# An antibody Fv on a DUF3168 domain: the helix, the glycine turn and the arginine loop

## The surface being covered

The target is a DUF3168 domain-containing protein from Sphingomonadales. The binder is an antibody Fv, with a heavy chain (HC) and a light chain (LC). It covers one face of a helix, the small-residue turn that follows it, the start of a strand and a neighbouring loop rich in arginine and alanine. A second helix adds a basic and a greasy residue at the light-chain side. Nothing here was measured in a laboratory: the structures are models, and each effect is called from a structure prediction model's own score for the interface.

Target sequence: MSAMALQAALVTALSARLGTMVSGIFDGPPVRAAFPYVSIGGWASGDWSHKTGRGREHRLAVTIWDDGGRPGRLHGLMAEAEAAIEGIGEIAGAELASIAFVRSRIIRDADGPWAGIIEYRVRVAG

Starting design, HC then LC: VH: DVQLQESGPSLVKPSQTLSLTCSVTGDVGTIHNVSWIRKFPGNRLEYMGYVFYDGYAGYNPSLKSRISITRDTSKNQYYLDLNSVTTEDTATYYCANLNGGYWGQGTLVTVSA VL: DIVLTQSPATLSVTPGNSVSLSCRASQSVSTFLHWYQQKSHESPRLLIKFASESLSGIPSRFSGSGSGTDFTLSINSVETEDFGMYFCQQSYSQPVTFGGGTKLEIK

Backbone model:
């Protein structure tokens, strides 16, 4: 419920800021997308109740995938993605309590593409 | 390989809506967005906007009140609607997947009374 | 909007010689700058993406360099099939913009 609304807000914010910089913004891994691209995943949701009401906590990752021998372009794309996510002011059907950066990292599996992984914790009330 | 092809009218009267279709064939699973670009007489290129596979569209602010870009994923077709055209909208119109470097052949649309 | 200024507007060259085409952006576009060739009655053909990335099927005589505001497309040993228009395009800032073009013609 609030996870679907959060997903929509993420896609909107990321598209508005990165839409011409990437080949797509996907819910999960796409089939054969051109680099660079963005995927949203790693969802975990839990109860975040406080004394003034009930809430939900969503943990998620936004991953930017890029190719090449160096991750230089990826750093810039990750900064743009962070700005987009942190600029989200509202989520349909829920009161946004916080969006908190958890960590980011850049990894590469074997000789595969580079992955820039940005983790957030989002808390909503209502 | 991916092929894009524009279709629609070559002549539109002022104040009408220009409607074009982009048909995508070949390895369509690699195409996740389509852009529309137009080339004016004199070789000036103008980016009009794009639509992602999920339906999100972004538009050039200069056209925002007049433009709509949509798609039908079951047909692998993408659509451009440009409202209230004038003679200044006379151009060759292209659809493209810019990330892959795939462009349609282009279609000349003339706006004339 | 980011303005891309290409120079020269026209470049006359004898086949076999090498040339460089310039694209300057009114503000930084990082490496999000792409080069196209367009011959008469043809659609644009992507030559170089992200300033310097080569593409399959594009002759190795085409290369790109630059970042930020100053970009160069180089053609080593121009061939007769290379004549036509060349455009740069940025994808860093919305809306996407194109340069005015450089015409490469036979001397």
């Amino acid at each position: 419920m609030s996870a679907m609304a959060l997903q929509a807000a993420l896609v909107t914010a990321l598209s508005a800021r990165l839409g011409t910089m990437v080949s797509g913004i996907f819910d999960g891994p796409p089939v054969r997308a051109a680099f660079p691209y963005v995927s949203i995943g790693g969802w975990a949701s839990g109860d975040w109740s406080h004394k003034t009401g009930r809430g939900r906590e969503h943990r998620l990752a936004v991953t930017i995938w890029d190719d090449g021998g160096r991750p230089g372009r990826l750093h810039g794309l990750m900064a743009e993605a962070e700005a987009a996510i942190e600029g989200i002011g509202e989520i349909a059907g829920a009161e946004l309590a916080s969006i908190a950066f958890v960590r980011s990292r850049i990894i590469r599996d074997a000789d595969g593409p580079w992955a820039g992984i940005i983790e957030y914790r989002v808390r909503v009330a209502g | 390989d991916v092929q894009l092809q524009e279709s629609g009218p070559s002549l539109v009267k002022p104040s009408q809506t220009l409607s074009l279709t982009c048909s995508v064939t070949g390895d369509v699973g690699t195409i996740h967005n389509v852009s529309w670009i137009r080339k004016f007489p004199g070789n000036r290129l103008e980016y009009m906007g794009y639509v992602f596979y999920d339906g999100y569209a972004g538009y050039n602010p200069s056209l925002k009140s007049r433009i709509s870009i949509t798609r039908d994923t079951s047909k692998n077709q993408y659509y451009l609607d440009l409202n209230s055209v004038t003679t200044e909208d006379t151009a060759t119109y292209y659809c493209a997947n810019l990330n892959g470097g795939y462009w349609g052949q282009g279609t000349l649309v003339t706006v004339s009374a | 909007d980011i303005v891309l200024t290409q120079s020269p507007a026209t470049l006359s060259v004898t086949p076999g010689n090498s040339v460089s085409l310039s694209c300057r952006a009114s503000q930084s576009v990082s490496t999000f700058l792409h080069w196209y060739q367009q011959k008469s009655h043809e659609s644009p053909r992507l030559l170089i993406k992200f300033a310097s990335e080569s593409l399959s099927g594009i002759p190795s005589r085409f290369s790109g360099s630059g970042s930020g505001t100053d970009f160069t497309l180089s053609i080593n040993s121009v061939e007769t099939e290379d004549f036509g228009m060349y455009f740069c395009q940025q994808s860093y800032s919305q809306p996407v913009t194109f340069g005015g073009g450089t015409k490469l013609e036979i001397k």

Numbering runs sequentially along each chain as shown, so it does not follow the usual antibody schemes.

On the target, the first helix supplies Thr12, Ser15, Ala16, Gly19, Thr20 and Met21. Ser23 and Gly24 form the turn, Ile25 and Phe26 begin the strand, and Val31 to Pro36 make the arginine loop. Arg73 and Leu77 come from the second helix.

In the starting model, HC Tyr50, Phe52 and Tyr56 cover the first helix and the turn. HC Asp27 forms a salt bridge with target Arg32, HC His32 sits against Phe26 and Ala33, and the side chain of HC Asn33 hydrogen-bonds to the backbone of Ser23. On the other side, LC Phe32 rests on Met21, Arg73 and Leu77, LC Phe50 covers Pro36 and Arg73, and LC Glu53 pairs with Arg73, though it also lies near the like-charged Asp67. LC Gln94 reaches the backbone of Ala16.

## The edge of CDR-H2 and the tip of CDR-L3

Trial 1 makes one change, HC Gly58 to Arg. Gly58 is in CDR-H2 and has no steady contact with the target. The variant is far inferior by the score, and the best design so far stays as it was. The model no longer places the binder reliably, so the contacts of Arg58 cannot be read. A likely reason is that a long, positively charged side chain suits this edge poorly, since the target's own Arg17 is nearby.

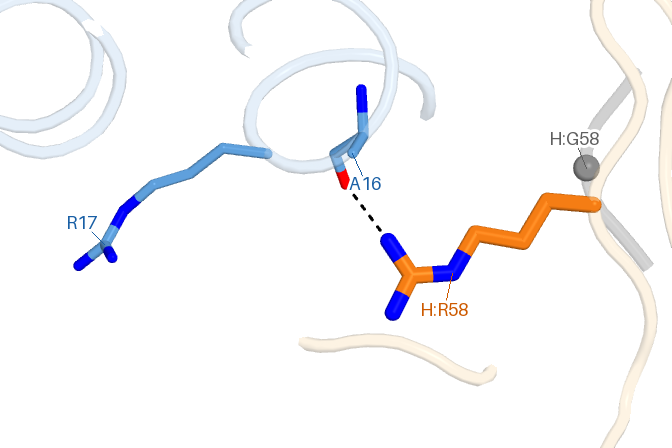
Close-up of HC Gly58 to Arg, with the old side chain in gray, the new one in orange and target residues Ala16 and Arg17 in blue. Dashes in these pictures mark polar contacts in a single prediction; some don't hold up in repeat predictions, and the text doesn't count them.

Trial 2 changes LC Tyr92 to Phe. Tyr92, in CDR-L3, lies against target Met21. The score puts the variant level with the best design so far, which is kept. Phe92 rests on Met21 just as Tyr92 does. The two side chains differ only by a hydroxyl, which probably contributes little here.

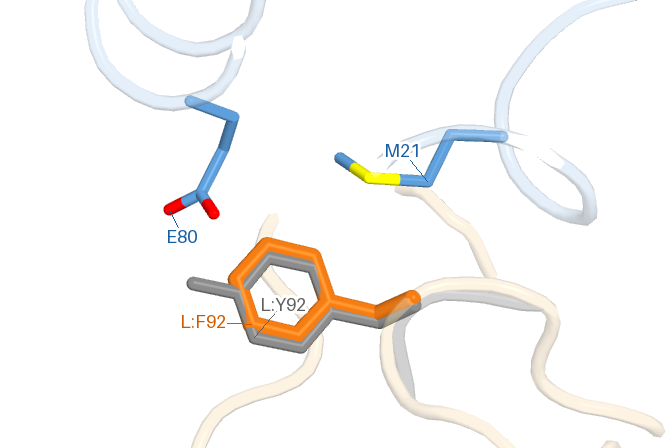
Close-up of LC Tyr92 to Phe, with target residues Met21 and Glu80.

## The arginine loop and the turn beside it

Trial 3 combines HC His32 to Tyr, in CDR-H1, with HC Asn99 to Lys, in CDR-H3. His32 contacts Phe26 and Ala33, and its side chain hydrogen-bonds to the backbone of Val31. Asn99 sits against Ser23. The pair falls far behind in the prediction and is not carried forward. The binding pose becomes uncertain, so neither new side chain has contacts worth interpreting. The added positive charge of Lys99, in a region that already holds target Arg32, may be part of the problem, but the trial cannot divide the loss between the two changes.

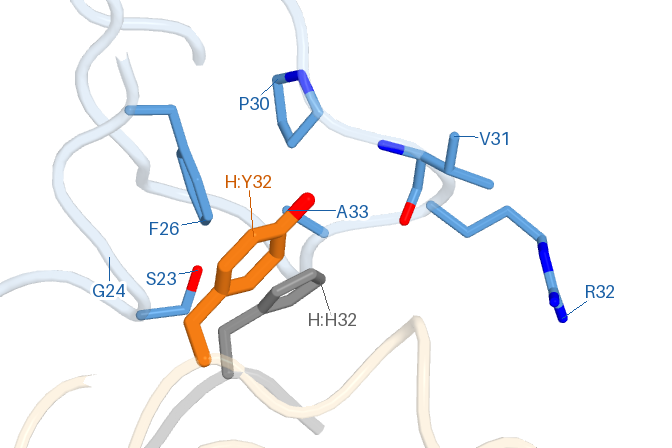
Close-up of HC His32 to Tyr, laid onto the earlier design's pose, with target residues Ser23, Gly24, Phe26, Pro30, Val31, Arg32 and Ala33.

## CDR-H2 over the first helix

Trial 4 pairs HC Asp54 to Arg with HC Tyr56 to Asn. Asp54 only grazes target Val11, while Tyr56 lies across Thr12 and Ser15. The outcome is no clear change in predicted binding, and the best design so far remains the reference. Arg54 now passes lightly by Ile25 and Asp27, and Asn56 makes only slight contact with Val11, Thr12 and Ser15. Elsewhere, the side chain of HC His32 gains a hydrogen bond to the backbone of Arg32. One reading is that Arg54, being opposite in charge to Asp27, helps offset the thinner contact at position 56, but the two effects are not separated.

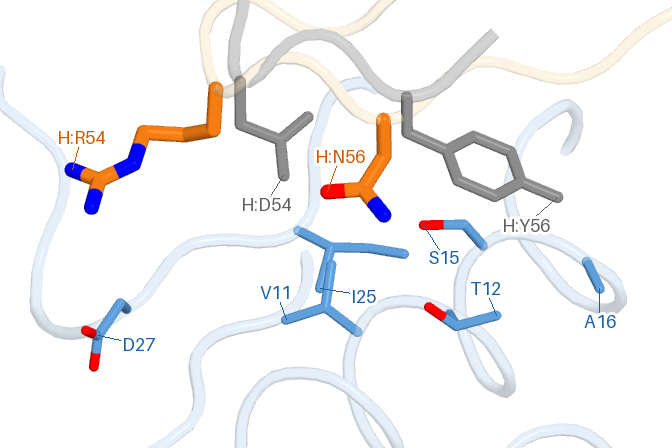
Close-up of HC Asp54 to Arg and HC Tyr56 to Asn, with target residues Val11, Thr12, Ser15, Ala16, Ile25 and Asp27.

Trial 5 makes a single change at the same place, HC Asp54 to Gln, starting again from the Asp54 and Tyr56 design. The old residue, as before, has only a glancing contact with Val11. This variant is predicted to bind more tightly, and it becomes the best design so far. Gln54 settles against Val11, and HC His32 again gains its hydrogen bond to the backbone of Arg32. Removing a negative charge from the neighbourhood of target Asp27 is a plausible source of the gain.

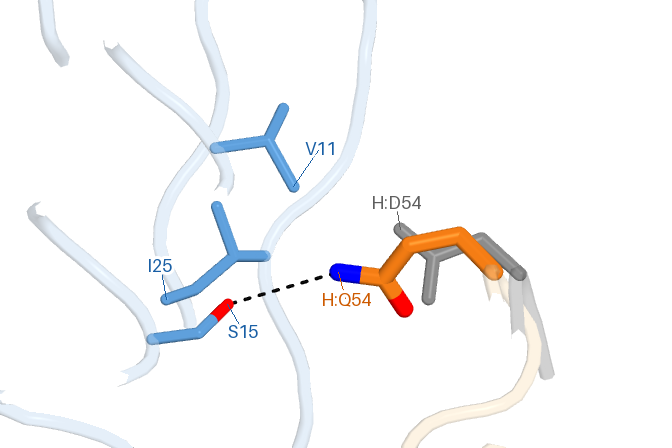
Close-up of HC Asp54 to Gln, with target residues Val11, Ser15 and Ile25.

Trial 6 changes the new HC Gln54 to Leu. Gln54 is in contact with Val11. The result is a tie by the score, and Gln54 is retained. Leu54 sits against Asp27 instead of Val11. Both side chains are uncharged, which fits the idea that losing the aspartate's charge matters more than which neutral residue replaces it.

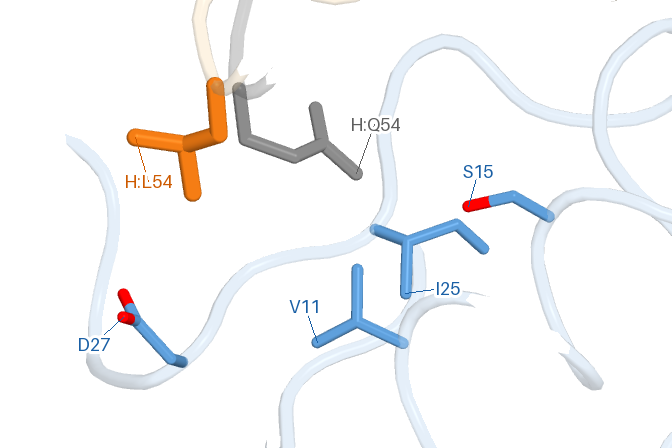
Close-up of HC Gln54 to Leu, with target residues Val11, Ser15, Ile25 and Asp27.

## The salt bridge and the light-chain pocket

Trial 7 combines HC Asp27 to Trp with LC Phe32 to Trp. Asp27, in CDR-H1, holds the salt bridge with target Arg32. LC Phe32, in CDR-L1, fills the space against Met21, Arg73 and Leu77. A large predicted loss follows, and both changes are dropped. The model gives no dependable placement, so the new contacts are unknown. Tryptophan at position 27 cannot keep the salt bridge, and at position 32 it is bulkier than phenylalanine; either could contribute, and the trial does not say which dominates.

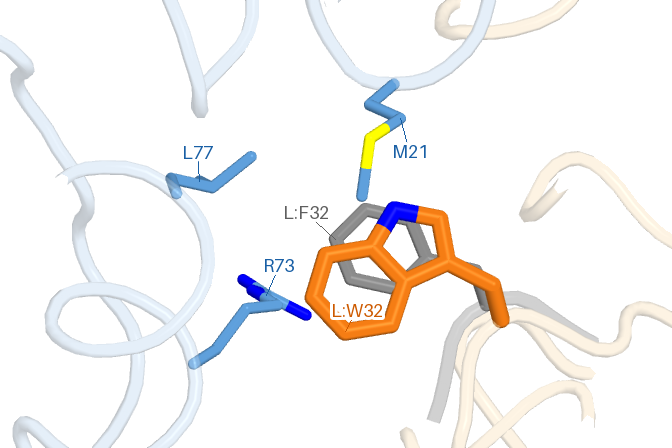
Close-up of LC Phe32 to Trp, with target residues Met21, Arg73 and Leu77.

Trial 8 takes LC Phe32 alone and changes it to Leu. The old ring has the same neighbours: Met21, Arg73 and Leu77. The variant is predicted to bind much more weakly, and Phe32 stays. Once more the pose is too uncertain for contacts to be read. Leucine is greasy but smaller and not aromatic, so it probably covers this patch less well.

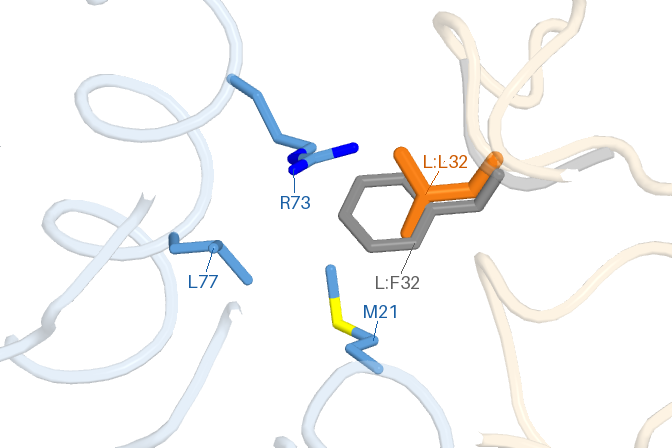
Close-up of LC Phe32 to Leu, laid onto the earlier design's pose, with target residues Met21, Arg73 and Leu77.

## Glycines facing the arginine loop

Trial 9 pairs HC Gly29 to Ile, in CDR-H1, with HC Gly100 to Leu, in CDR-H3. Gly29 just brushes Arg32, and Gly100 has no steady contact. Together they come out ahead in the prediction, and both are carried forward in the new best design so far. Ile29 now rests on Val31 and Leu100 on Ala34. Greasy side chains meeting greasy target residues are a reasonable explanation, although the share of each change is unknown.

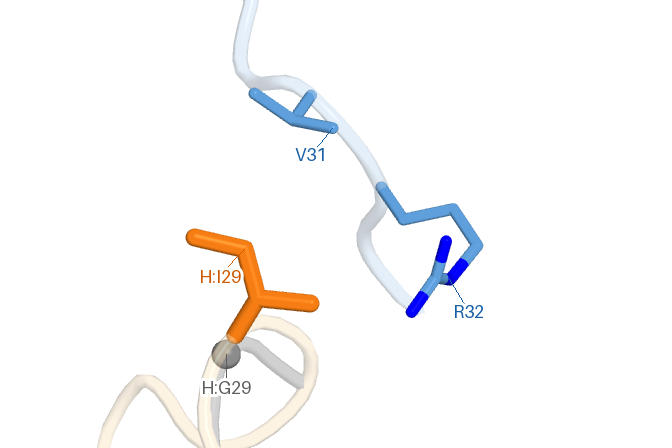
Close-up of HC Gly29 to Ile, with target residues Val31 and Arg32.

## The middle of CDR-H2 and its neighbour in CDR-H3

Trial 10 changes HC Tyr53 to Gln. Tyr53 is in CDR-H2, next to the contacting residues, but has no steady contact of its own. The change brings a predicted gain and is kept in the best design so far. Gln53 does not contact the target steadily either, and the side chain of neighbouring Gln54 even loses a hydrogen bond to the backbone of Ile25. The contacts therefore do not explain the improvement.

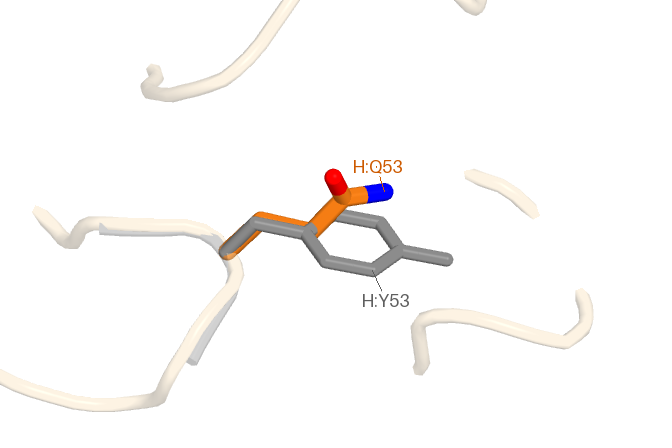
Close-up of HC Tyr53 to Gln, where no target residue is close enough to be drawn.

Trial 11 changes HC Phe52 to Arg. Phe52 lies at the centre of CDR-H2, against Ser15, Gly19, Gly24 and Ile25. By the score the variant is far inferior, and Phe52 remains. Arg52 hydrogen-bonds to Ser15 and still touches Ile25, but its contact with the two glycines is gone, as is that of HC Tyr56 with Ala16. The side chain of LC Ser91 gains a hydrogen bond to the backbone of Thr20, and LC Glu53 is no longer close to Asp67. These shifts do not make up for the loss, probably because a charged chain is a poor substitute for a greasy ring on this surface.

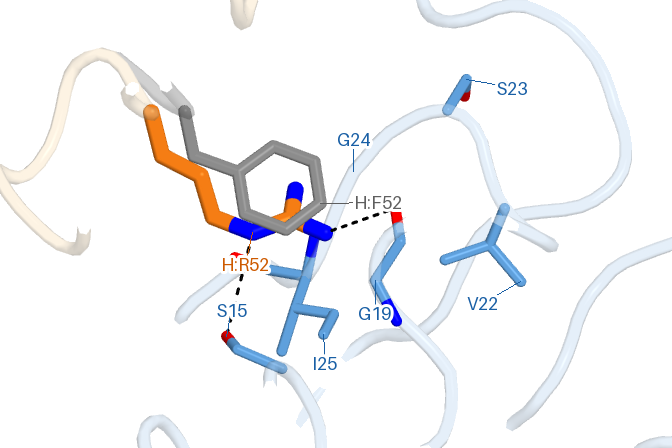
Close-up of HC Phe52 to Arg, with target residues Ser15, Gly19, Val22, Ser23, Gly24 and Ile25.

Trial 12 changes HC Asn99 to Pro. Asn99 sits against Ser23. Predicted binding is essentially unchanged, so the best design so far keeps its asparagine. Pro99 contacts Ser23 in the same way. The polar group of Asn99 is apparently not needed for this small contact.

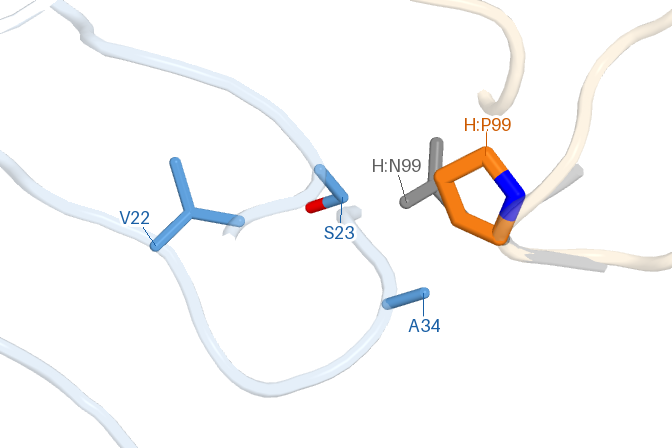
Close-up of HC Asn99 to Pro, with target residues Val22, Ser23 and Ala34.

Trial 13 combines HC Phe52 to Tyr with HC Tyr56 to Asp. Phe52 has the neighbours described above, and Tyr56 covers Thr12, Ser15 and Ala16. The pair comes out behind in the prediction, by a plain margin, and is not kept. Tyr52 stays against Ser15, Gly19 and Gly24 and its side chain gains a hydrogen bond to the backbone of Gly19, but it loses Ile25. Asp56 makes only faint contact with Val11, Thr12 and Ser15. The small, charged Asp56 probably covers the helix less well than tyrosine, though Tyr52 may share in the loss.

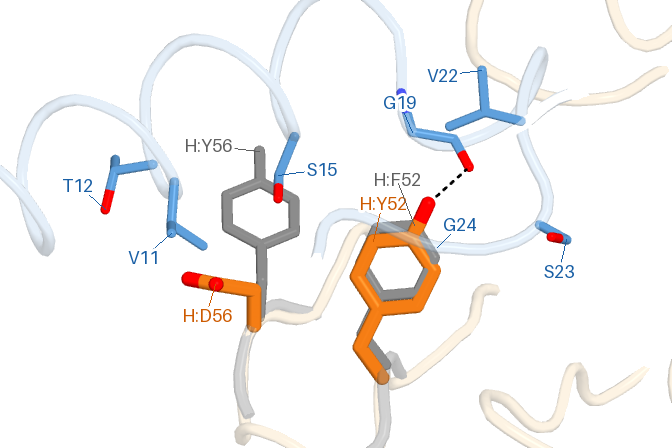
Close-up of HC Phe52 to Tyr and HC Tyr56 to Asp, with target residues Val11, Thr12, Ser15, Gly19, Val22, Ser23 and Gly24.

## Around Met21 again

Trial 14 repeats LC Phe32 to Leu, now in the improved background. Phe32 still rests on Met21, Arg73 and Leu77. The change again brings a large predicted loss and is not kept. This time the contacts can be read: Leu32 holds on to Met21 and Arg73 but not Leu77, while LC Tyr92 loses Met21 and LC Gln94 loses its contact with Thr20. The smaller, non-aromatic side chain seems to leave this side of the interface less well filled.

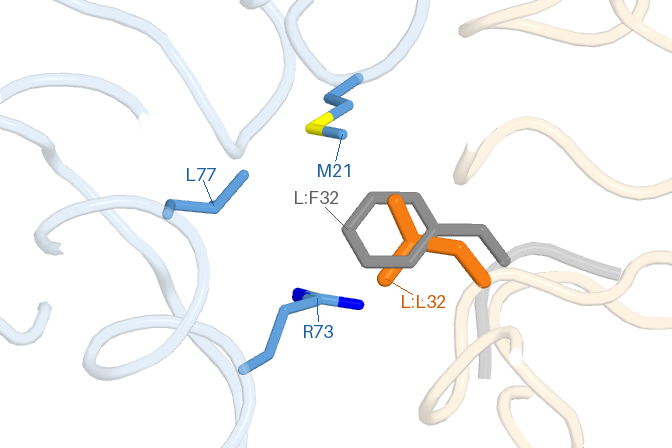
Close-up of LC Phe32 to Leu in the improved background, with target residues Met21, Arg73 and Leu77.

Trial 15 changes LC Tyr92 to Ser. Tyr92 lies against Met21. The variant matches the best design so far in the prediction, and Tyr92 is kept. Ser92 has only slight contact with Thr20 and Met21. Since both phenylalanine and serine are tolerated here, the tyrosine's contact with Met21 probably adds little.

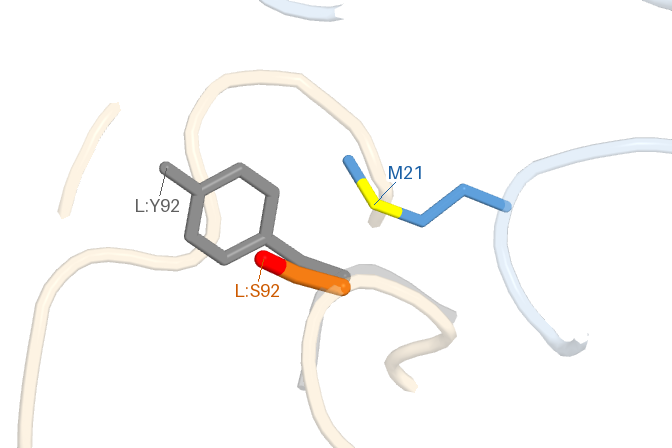
Close-up of LC Tyr92 to Ser, with target residue Met21.

## The overall best design

The best design overall carries HC Gly29 to Ile, Tyr53 to Gln, Asp54 to Gln and Gly100 to Leu, with the light chain unchanged. It is predicted to bind far more tightly than the starting design, and its modelled interface is confident. Whether it binds in reality is unknown.

Final design, HC then LC: VH: DVQLQESGPSLVKPSQTLSLTCSVTGDVITIHNVSWIRKFPGNRLEYMGYVFQQGYAGYNPSLKSRISITRDTSKNQYYLDLNSVTTEDTATYYCANLNLGYWGQGTLVTVSA VL: DIVLTQSPATLSVTPGNSVSLSCRASQSVSTFLHWYQQKSHESPRLLIKFASESLSGIPSRFSGSGSGTDFTLSINSVETEDFGMYFCQQSYSQPVTFGGGTKLEIK

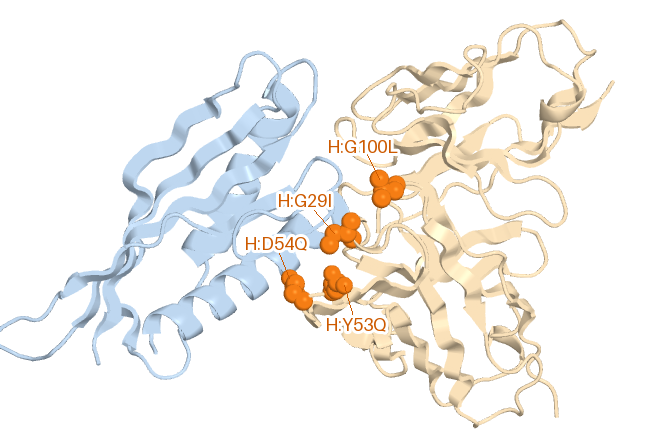
The whole final complex, with the target in pale blue, the binder in pale orange and the side chains that differ from the start as orange spheres.

## What this target wants from a binder

The predictions favor an aromatic ring at LC position 32, set against Met21, Arg73 and Leu77. Leucine there loses heavily in two backgrounds. Tryptophan was tried only alongside another change, so its own effect is open.

HC position 52 calls for a greasy ring over Ser15, the glycines and Ile25. Arginine is strongly disfavored, even with a hydrogen bond to Ser15; tyrosine remains uncertain because it was tested with Asp56. At position 56, tyrosine gives the fullest cover of the helix, but its value is not isolated.

At HC position 54, near Asp27, neutral glutamine is favored over aspartate, and leucine does as well as glutamine. Facing the arginine loop, greasy residues at HC 29 and 100 are favored as a pair, against Val31 and Ala34. Keeping HC Asp27 opposite Arg32 and HC His32 beside it is prudent, though neither was tested alone.

LC position 92 and HC position 99 look more forgiving: phenylalanine or serine is tolerated at the first and proline at the second. Lysine at 99 was part of a losing pair. Arginine at HC 58 is best avoided. Glutamine at HC 53 is favored for reasons the contacts do not show, a reminder that a position without target contact can still matter to the prediction.